Side-chain replacements in a nanobody against a Roadblock/LAMTOR2 protein

The target was a Roadblock/LAMTOR2 domain-containing protein from Archaeoglobales: MLSRIYQILSILDDPSLIFIGVFRIDGDPILVRCKDKIILLKIVDWLDGHIKASLDMIVAEELGEIGTKFKDLFVRLVPLSKTLVLVMIANEEMSLYKFEMDISSLRSALS

The starting binder was a nanobody: QVQLVESGGGLVQAGGSLRLSCAASGFTSSINVMRWYRQAPGKEREWVAAIWSGRGSTYYADSVKGRFTISRDNAKNTVYLQMNSLKPEDTAVYYCNVFIIDIGEDSRSYWGQGTQVTVSA

In silico complex, binder last:
């Protein structure tokens, strides 16, 4: 179980992603990796205030993902399965969309 | 080394209240999420409540919302779970957990030994 989550983060271990994390759909974090101290404080502030509401919206509206901008950061929330959500954060919006084949493969493996 | 010690479990009648405590030590990161989980006999461990280290936002599983309150005392590095209006369905071993976020490495999670809560009809 946890080894699968480590595999997800290893696939997405890219310099353009400042923060990657796998959360349960109810908002509970499973594994998080962040590469920048200053940005981590902004990200924790956003997660603390907004993650549950965003995930509730994904569930209630059956959204395929949520993309948003928070200050100078771009945030993407991508359901991987009924219970797992990928959180990706970058300085540049295009960086969040470099991994579509990887995300598709992860969804297939987790279904 | 991270240590979590739960206390406050016991036997209580339905409708009653109980307060769990978890004393944490051995970590230096200021960015963490302290959590309670529970496991009833024959069931999977389930998340109950969480409190973040920053502004202290709290989150609850639907099954306990309105009845349970999580809080923390940062000076004592202790998290609490106030359980009110207890039901027999709340009977479980309750586990404390800390989820630690550090820069440049993967987050880590540590578990306590658990404390038994038994709610009689």
């Amino acid at each position: 179980m946890l080894s699968r989550i480590y595999q997800i983060l290893s696939i997405l271990d890219d310099p353009s992603l400042i923060f990657i994390g796998v959360f349960r759909i109810d908002g509970d974090p499973i594994l998080v990796r962040c590469k920048d101290k200053i940005i981590l404080l902004k990200i924790v502030d956003w997660l603390d205030g907004h993650i549950k509401a965003s995930l509730d919206m994904i569930v209630a509206e059956e959204l395929g993902e949520i993309g948003t901008k928070f200050k100078d950061l771009f945030v993407r929330l991508v359901p991987l399965s009924k219970t797992l959500v990928l959180v990706m954060i970058a300085n540049e919006e295009m960086s969040l969309y470099k991994f579509e084949m990887d995300i598709s493969s992860l969804r297939s493996a987790l279904s | 080394q991270v240590q979590l010690v739960e206390s406050g479990g016991g036997l209580v009648q339905a409708g009653g209240s109980l307060r769990l405590s978890c004393a944490a030590s051995g970590f230096t990161s200021s960015i963490n999420v302290m959590r309670w989980y529970r496991q009833a006999p024959g069931k999977e461990r389930e998340w109950v409540a969480a409190i973040w280290s920053g502004r202290g936002s709290t989150y609850y599983a639907d099954s306990v919302k309105g009845r349970f309150t999580i809080s923390r005392d940062n000076a004592k590095n202790t998290v609490y779970l106030q359980m009110n209006s207890l039901k027999p369905e709340d009977t479980a071993v309750y586990y404390c957990n800390v989820f630690i976020i550090d820069i440049g490495e993967d987050s880590r999670s540590y578990w306590g030994q658990g404390t038994q809560v038994t709610v009689s009809a």

Residues are numbered sequentially along each chain, without an antibody numbering scheme. The site on the target included an acidic loop (D26 to P29), a strand (I30 to C34) and a helical face bearing hydrophobic L40, L41 and V44 and acidic D45 and D48. The nanobody's CDR3 lay along the strand, CDR2 met the helical face, and CDR1 reached both that face and the loop. All structures and binding effects here are computed estimates that experiments would have to confirm.

Each variant was built from and compared with the reference, the best design so far, initially the starting nanobody.

The first variant combined F99L and D106P in CDR3, and predicted affinity decreased. F99 had covered target P29 through V32, whereas leucine reached only P29. Proline gave up a salt bridge to target R33 and packing on Y6, touching L2 instead as the pose shifted. Either replacement could have been responsible.

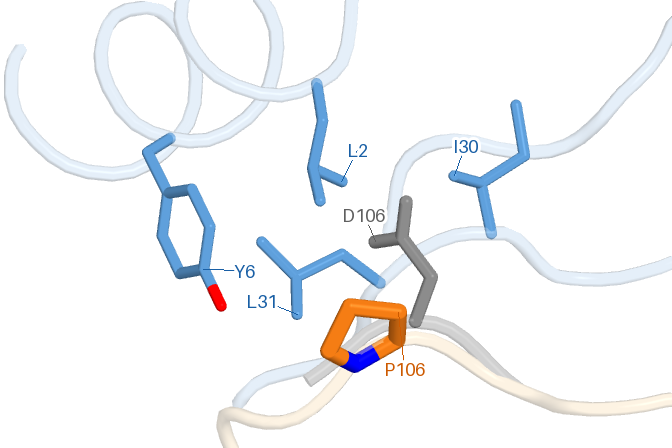
D106P near target L2, Y6, I30 and L31, with the old binder laid onto the new pose, the old side chain gray, the new orange and target residues blue. In every panel, a dashed line is a polar contact in that particular model; the text goes by what most predictions agree on, which may be fewer bonds.

With I101E and S107I in CDR3, predicted affinity decreased sharply. I101 had rested against target L40, and S107 had hydrogen-bonded to the backbone of target V32. The variant could not be placed reliably, perhaps because it brought a charge to a hydrophobic surface and removed a hydroxyl beside the strand.

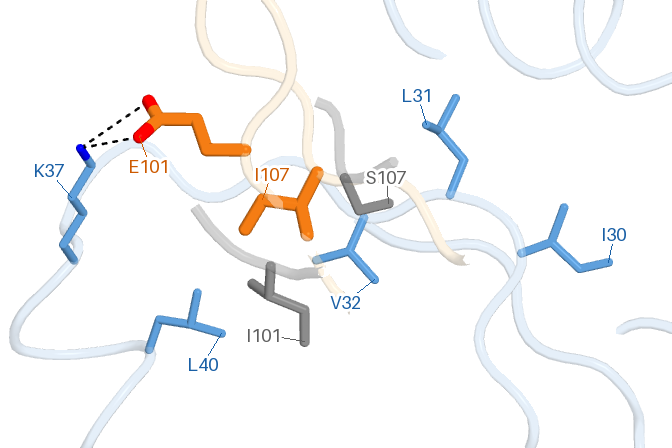
S107I and I101E with target I30, L31, V32, K37 and L40.

Pairing I31V in CDR1 with F99L increased predicted affinity, and this variant became the reference. Both smaller side chains touched less of the target, valine keeping L40 and leucine P29. Elsewhere, binder V33 gained packing on target P29, and binder Y59 on target I51. The interface may have settled differently, since the local losses do not explain the gain.

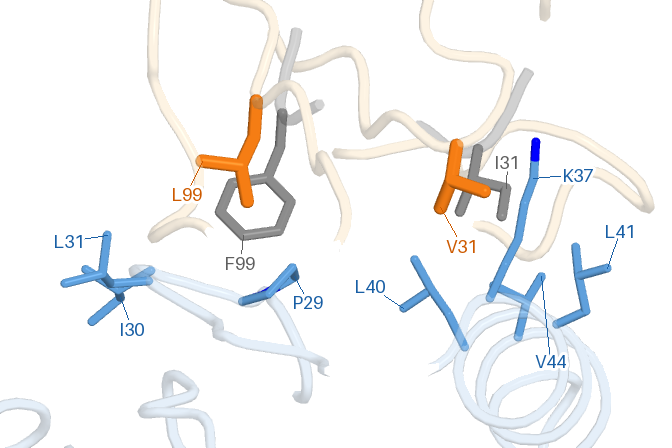
F99L and I31V with target P29, I30, L31, L40, L41 and V44.

I103Y, alone in CDR3, increased predicted affinity and was kept. Isoleucine had touched target K35, D36, K37 and L40, while tyrosine concentrated on D36 and K37. Its polar-tipped ring may suit this charged loop better. Binder W52 also gained packing on target F23 and D48.

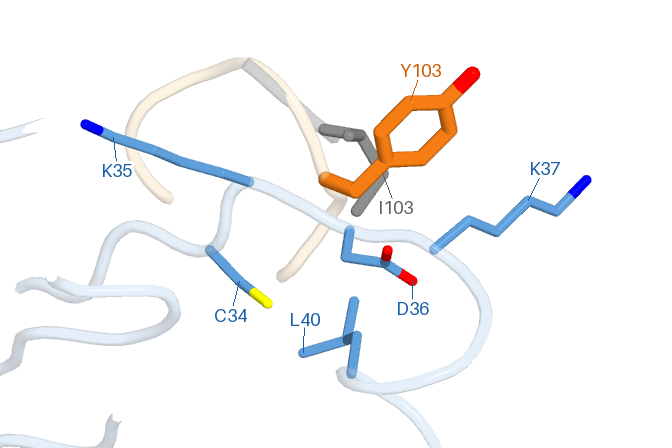
I103Y beside target C34 through K37 and L40.

The CDR3 replacements D102E and D106P decreased predicted affinity. Position 102 only grazed the target with either side chain. Proline lay against target Y6 and R33 but could not reproduce the aspartate's salt bridge to R33, making that lost charge pair the likelier cause.

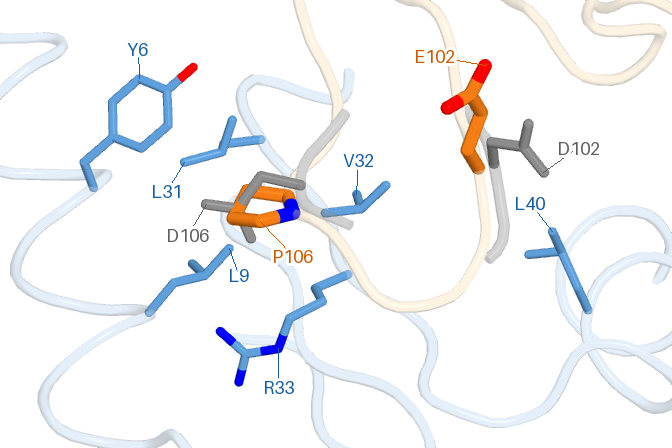
D106P and D102E with target Y6, V32, R33 and L40.

R35F in CDR1 and Y59W in CDR2 together brought a large decrease in predicted affinity. R35 had formed a salt bridge with target D28 and a hydrogen bond to the P29 backbone, neither of which a phenyl ring can supply. Y59 had fitted against target G27, I51 and K52, where tryptophan may be too bulky. No dependable pose emerged to check either idea.

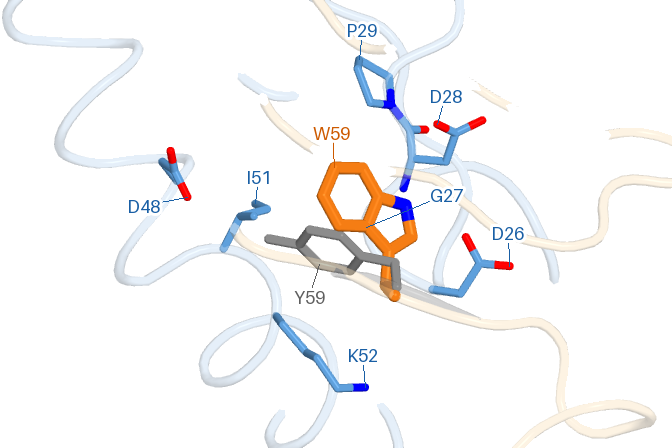
Y59W, laid onto the earlier pose, near target G27, I51 and K52.

When S107F was tried by itself, predicted affinity decreased steeply, and the binding geometry became uncertain. Serine had held the backbone of target V32 through both its own backbone and its hydroxyl. Such a close approach between chains probably leaves little room for a ring, which also lacks the hydroxyl.

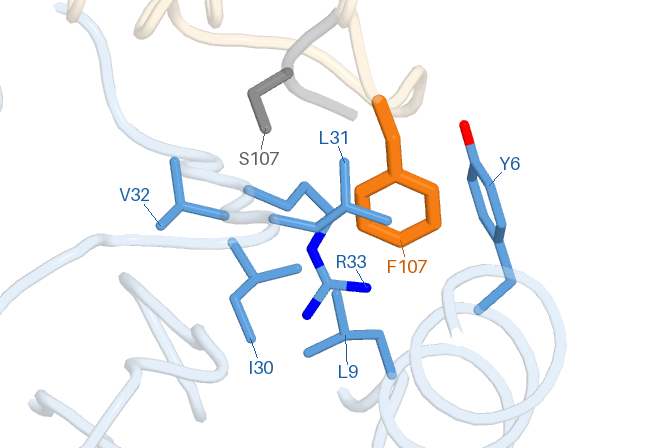
S107F among target Y6, L9 and I30 through R33.

Next came I101E with Y103R, for which predicted affinity decreased. The nanobody adopted a different pose, in which E101 formed a salt bridge with target K37 in place of isoleucine's packing on V32 and L40. R103 found no lasting partner. A new salt bridge evidently need not repay lost packing.

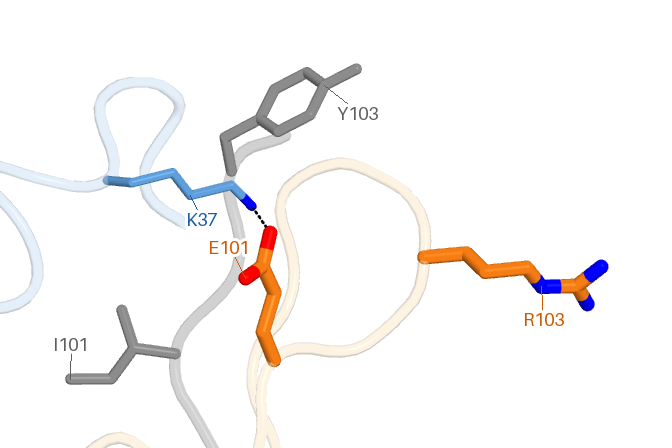
Y103R and I101E near target K37, with the old binder laid onto the new pose.

Combining R35K in CDR1 with S57G in CDR2 increased predicted affinity greatly, and both entered the reference. Lysine preserved the bonds to target D28 and P29 and added packing on D28. Glycine shed serine's other contacts with target D48 but kept its backbone hydrogen bond, while framework Y37 gained a hydrogen bond to target R24. A better-fitting cation, a more flexible CDR2 or both may have helped.

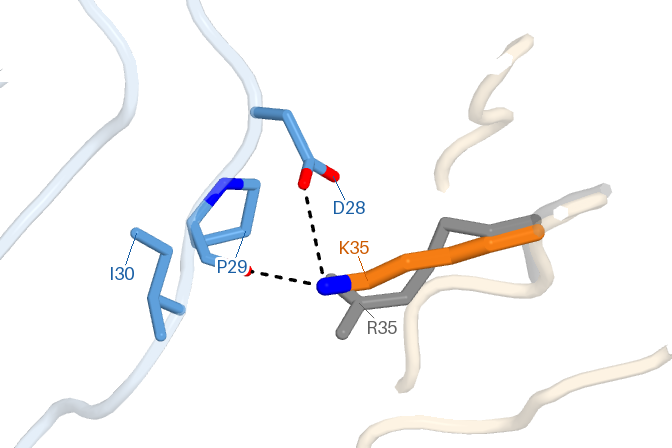
R35K beside target D28, P29 and I30.

The variant carrying G57L and I101N showed a large decrease in predicted affinity. Leucine touched target D48 but lost glycine's backbone hydrogen bond to it. Asparagine bonded to the backbone of target C34 and stayed against L40, but left V32. Either bulk at 57 or polarity at 101 could have been costly.

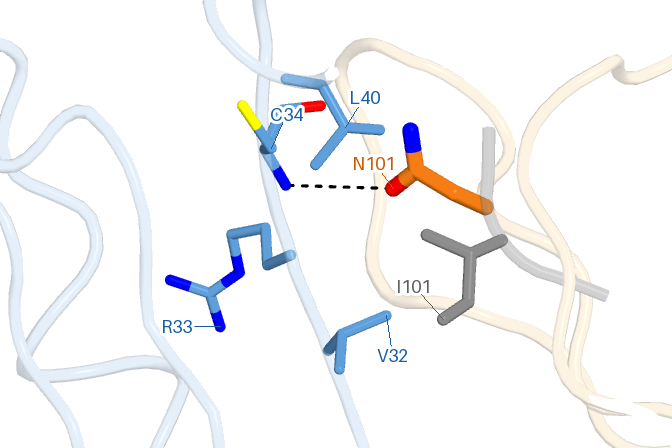
I101N with target V32, R33, C34 and L40.

After G54R and Y59L in CDR2, predicted affinity increased, and both were carried forward. Glycine had scarcely reached the target, whereas arginine lay across target L41 and V44 and formed a salt bridge with D45. Its long hydrocarbon stem and charged tip seem well matched to this mixed surface. Leucine kept target G27 and K52 and added D28, but lost I51 and a hydrogen bond to L47. The two contributions were not separated.

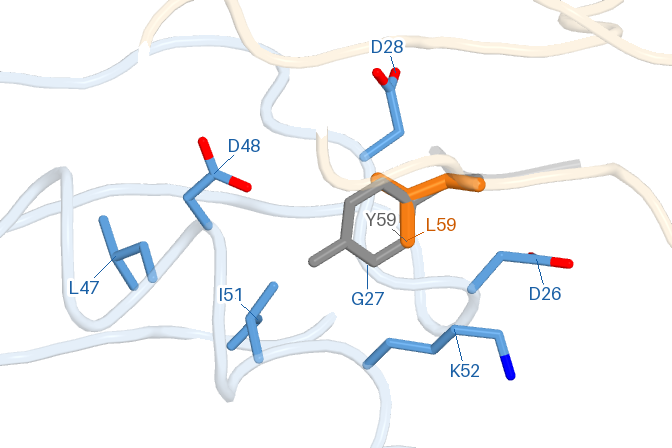
Y59L among target G27, D28, L47, I51 and K52.

V33G in CDR1 and G104T in CDR3 decreased predicted affinity markedly, leaving no trustworthy pose. Glycine removed the side chain that had rested on target P29. G104 had paired backbone to backbone with target C34, an arrangement that a branched threonine might distort.

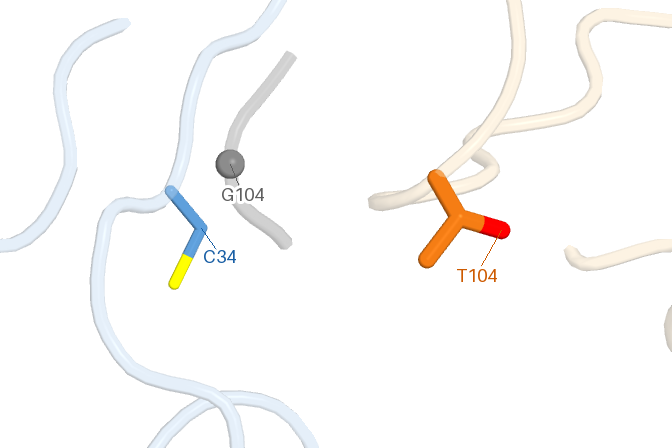
G104T, laid onto the earlier pose, beside target C34.

With G104K and S107Y, the decrease in predicted affinity was large. These binder positions had made backbone hydrogen bonds to target C34 and V32, respectively. The new contacts could not be modelled with confidence, but larger side chains plausibly kept CDR3 away from the strand.

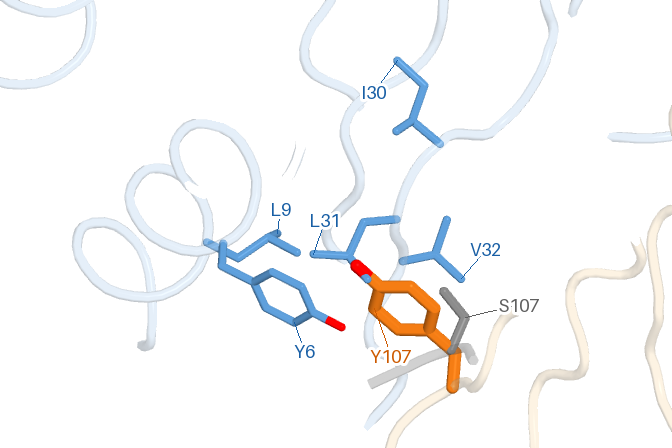
S107Y, laid onto the earlier pose, near target Y6, L9 and I30 through V32.

Introducing K35E and D106S strongly decreased predicted affinity. Although no reliable pose resulted, glutamate would put a negative charge where lysine had paired with target D28, and serine could not maintain the salt bridge to target R33.

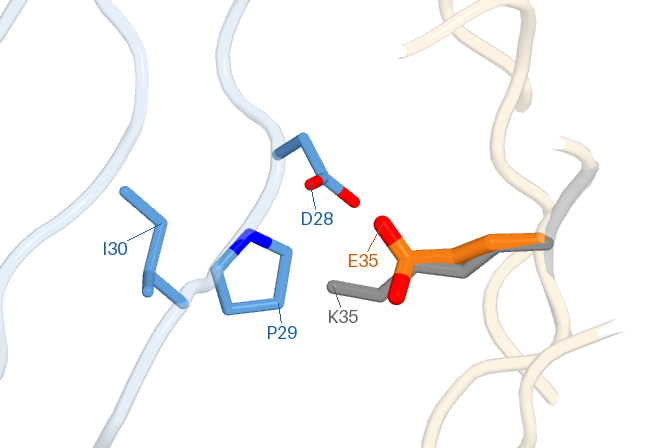
K35E, laid onto the earlier pose, near target D28, P29 and I30.

For G56R in CDR2 with D102S in CDR3, predicted affinity decreased substantially. G56 had hydrogen-bonded through its backbone to target D48. Arginine hardly reached that residue, and neighbouring binder R55 lost its own backbone bond to it. Position 102 stayed peripheral, so a disturbed CDR2 loop was the more likely cause.

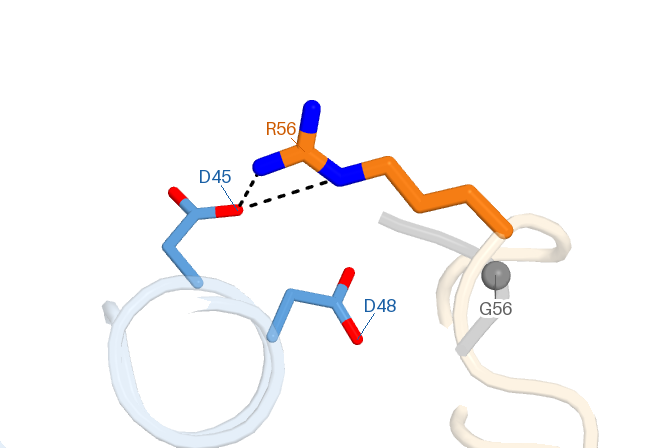
G56R near target D45 and D48.

K35Y together with Y103P produced a steep decrease in predicted affinity, and the nanobody's placement was unresolved. Tyrosine lacked the charge that had paired with target D28. Proline removed the aromatic ring lying on target D36 and K37, and may also have bent CDR3.

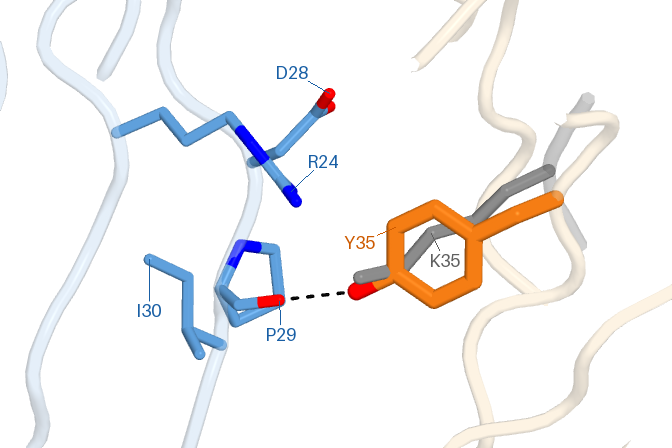
K35Y, laid onto the earlier pose, near target R24, D28, P29 and I30.

The best design carried I31V, R35K, G54R, S57G, Y59L, F99L and I103Y. It had a confidently modelled interface and far higher predicted affinity than the start: QVQLVESGGGLVQAGGSLRLSCAASGFTSSVNVMKWYRQAPGKEREWVAAIWSRRGGTLYADSVKGRFTISRDNAKNTVYLQMNSLKPEDTAVYYCNVLIIDYGEDSRSYWGQGTQVTVSA

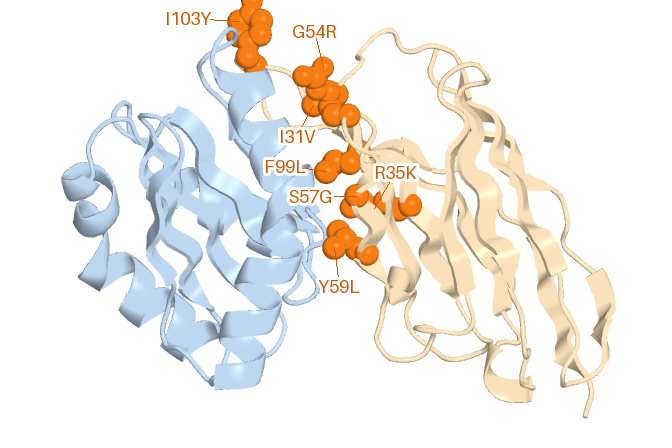
The final complex, with the target pale blue, the binder pale orange and side chains that differ from the start as orange spheres.

Along the target's strand, the predictions favor a CDR3 that can approach closely, with small G104 and S107 bonding to the backbone of target C34 and V32. Around them, they favor hydrophobic I101, tyrosine at 103 and acidic D106 opposite target R33. At the acidic loop, they favor a positive side chain at binder position 35, lysine in the best design, facing target D28, with binder V33 against target P29. On the helical face, they favor binder R54 and R55 near target D45, and glycines at 56 and 57 offering their backbones to target D48.

The predictions argue against bulk at binder positions 56, 57, 104 and 107, aromatic or acidic residues at 35, polar residues at 101, and loss of the charge at 106. Only I103Y and S107F were tried alone, so the other preferences are inferences from paired replacements and modelled contacts.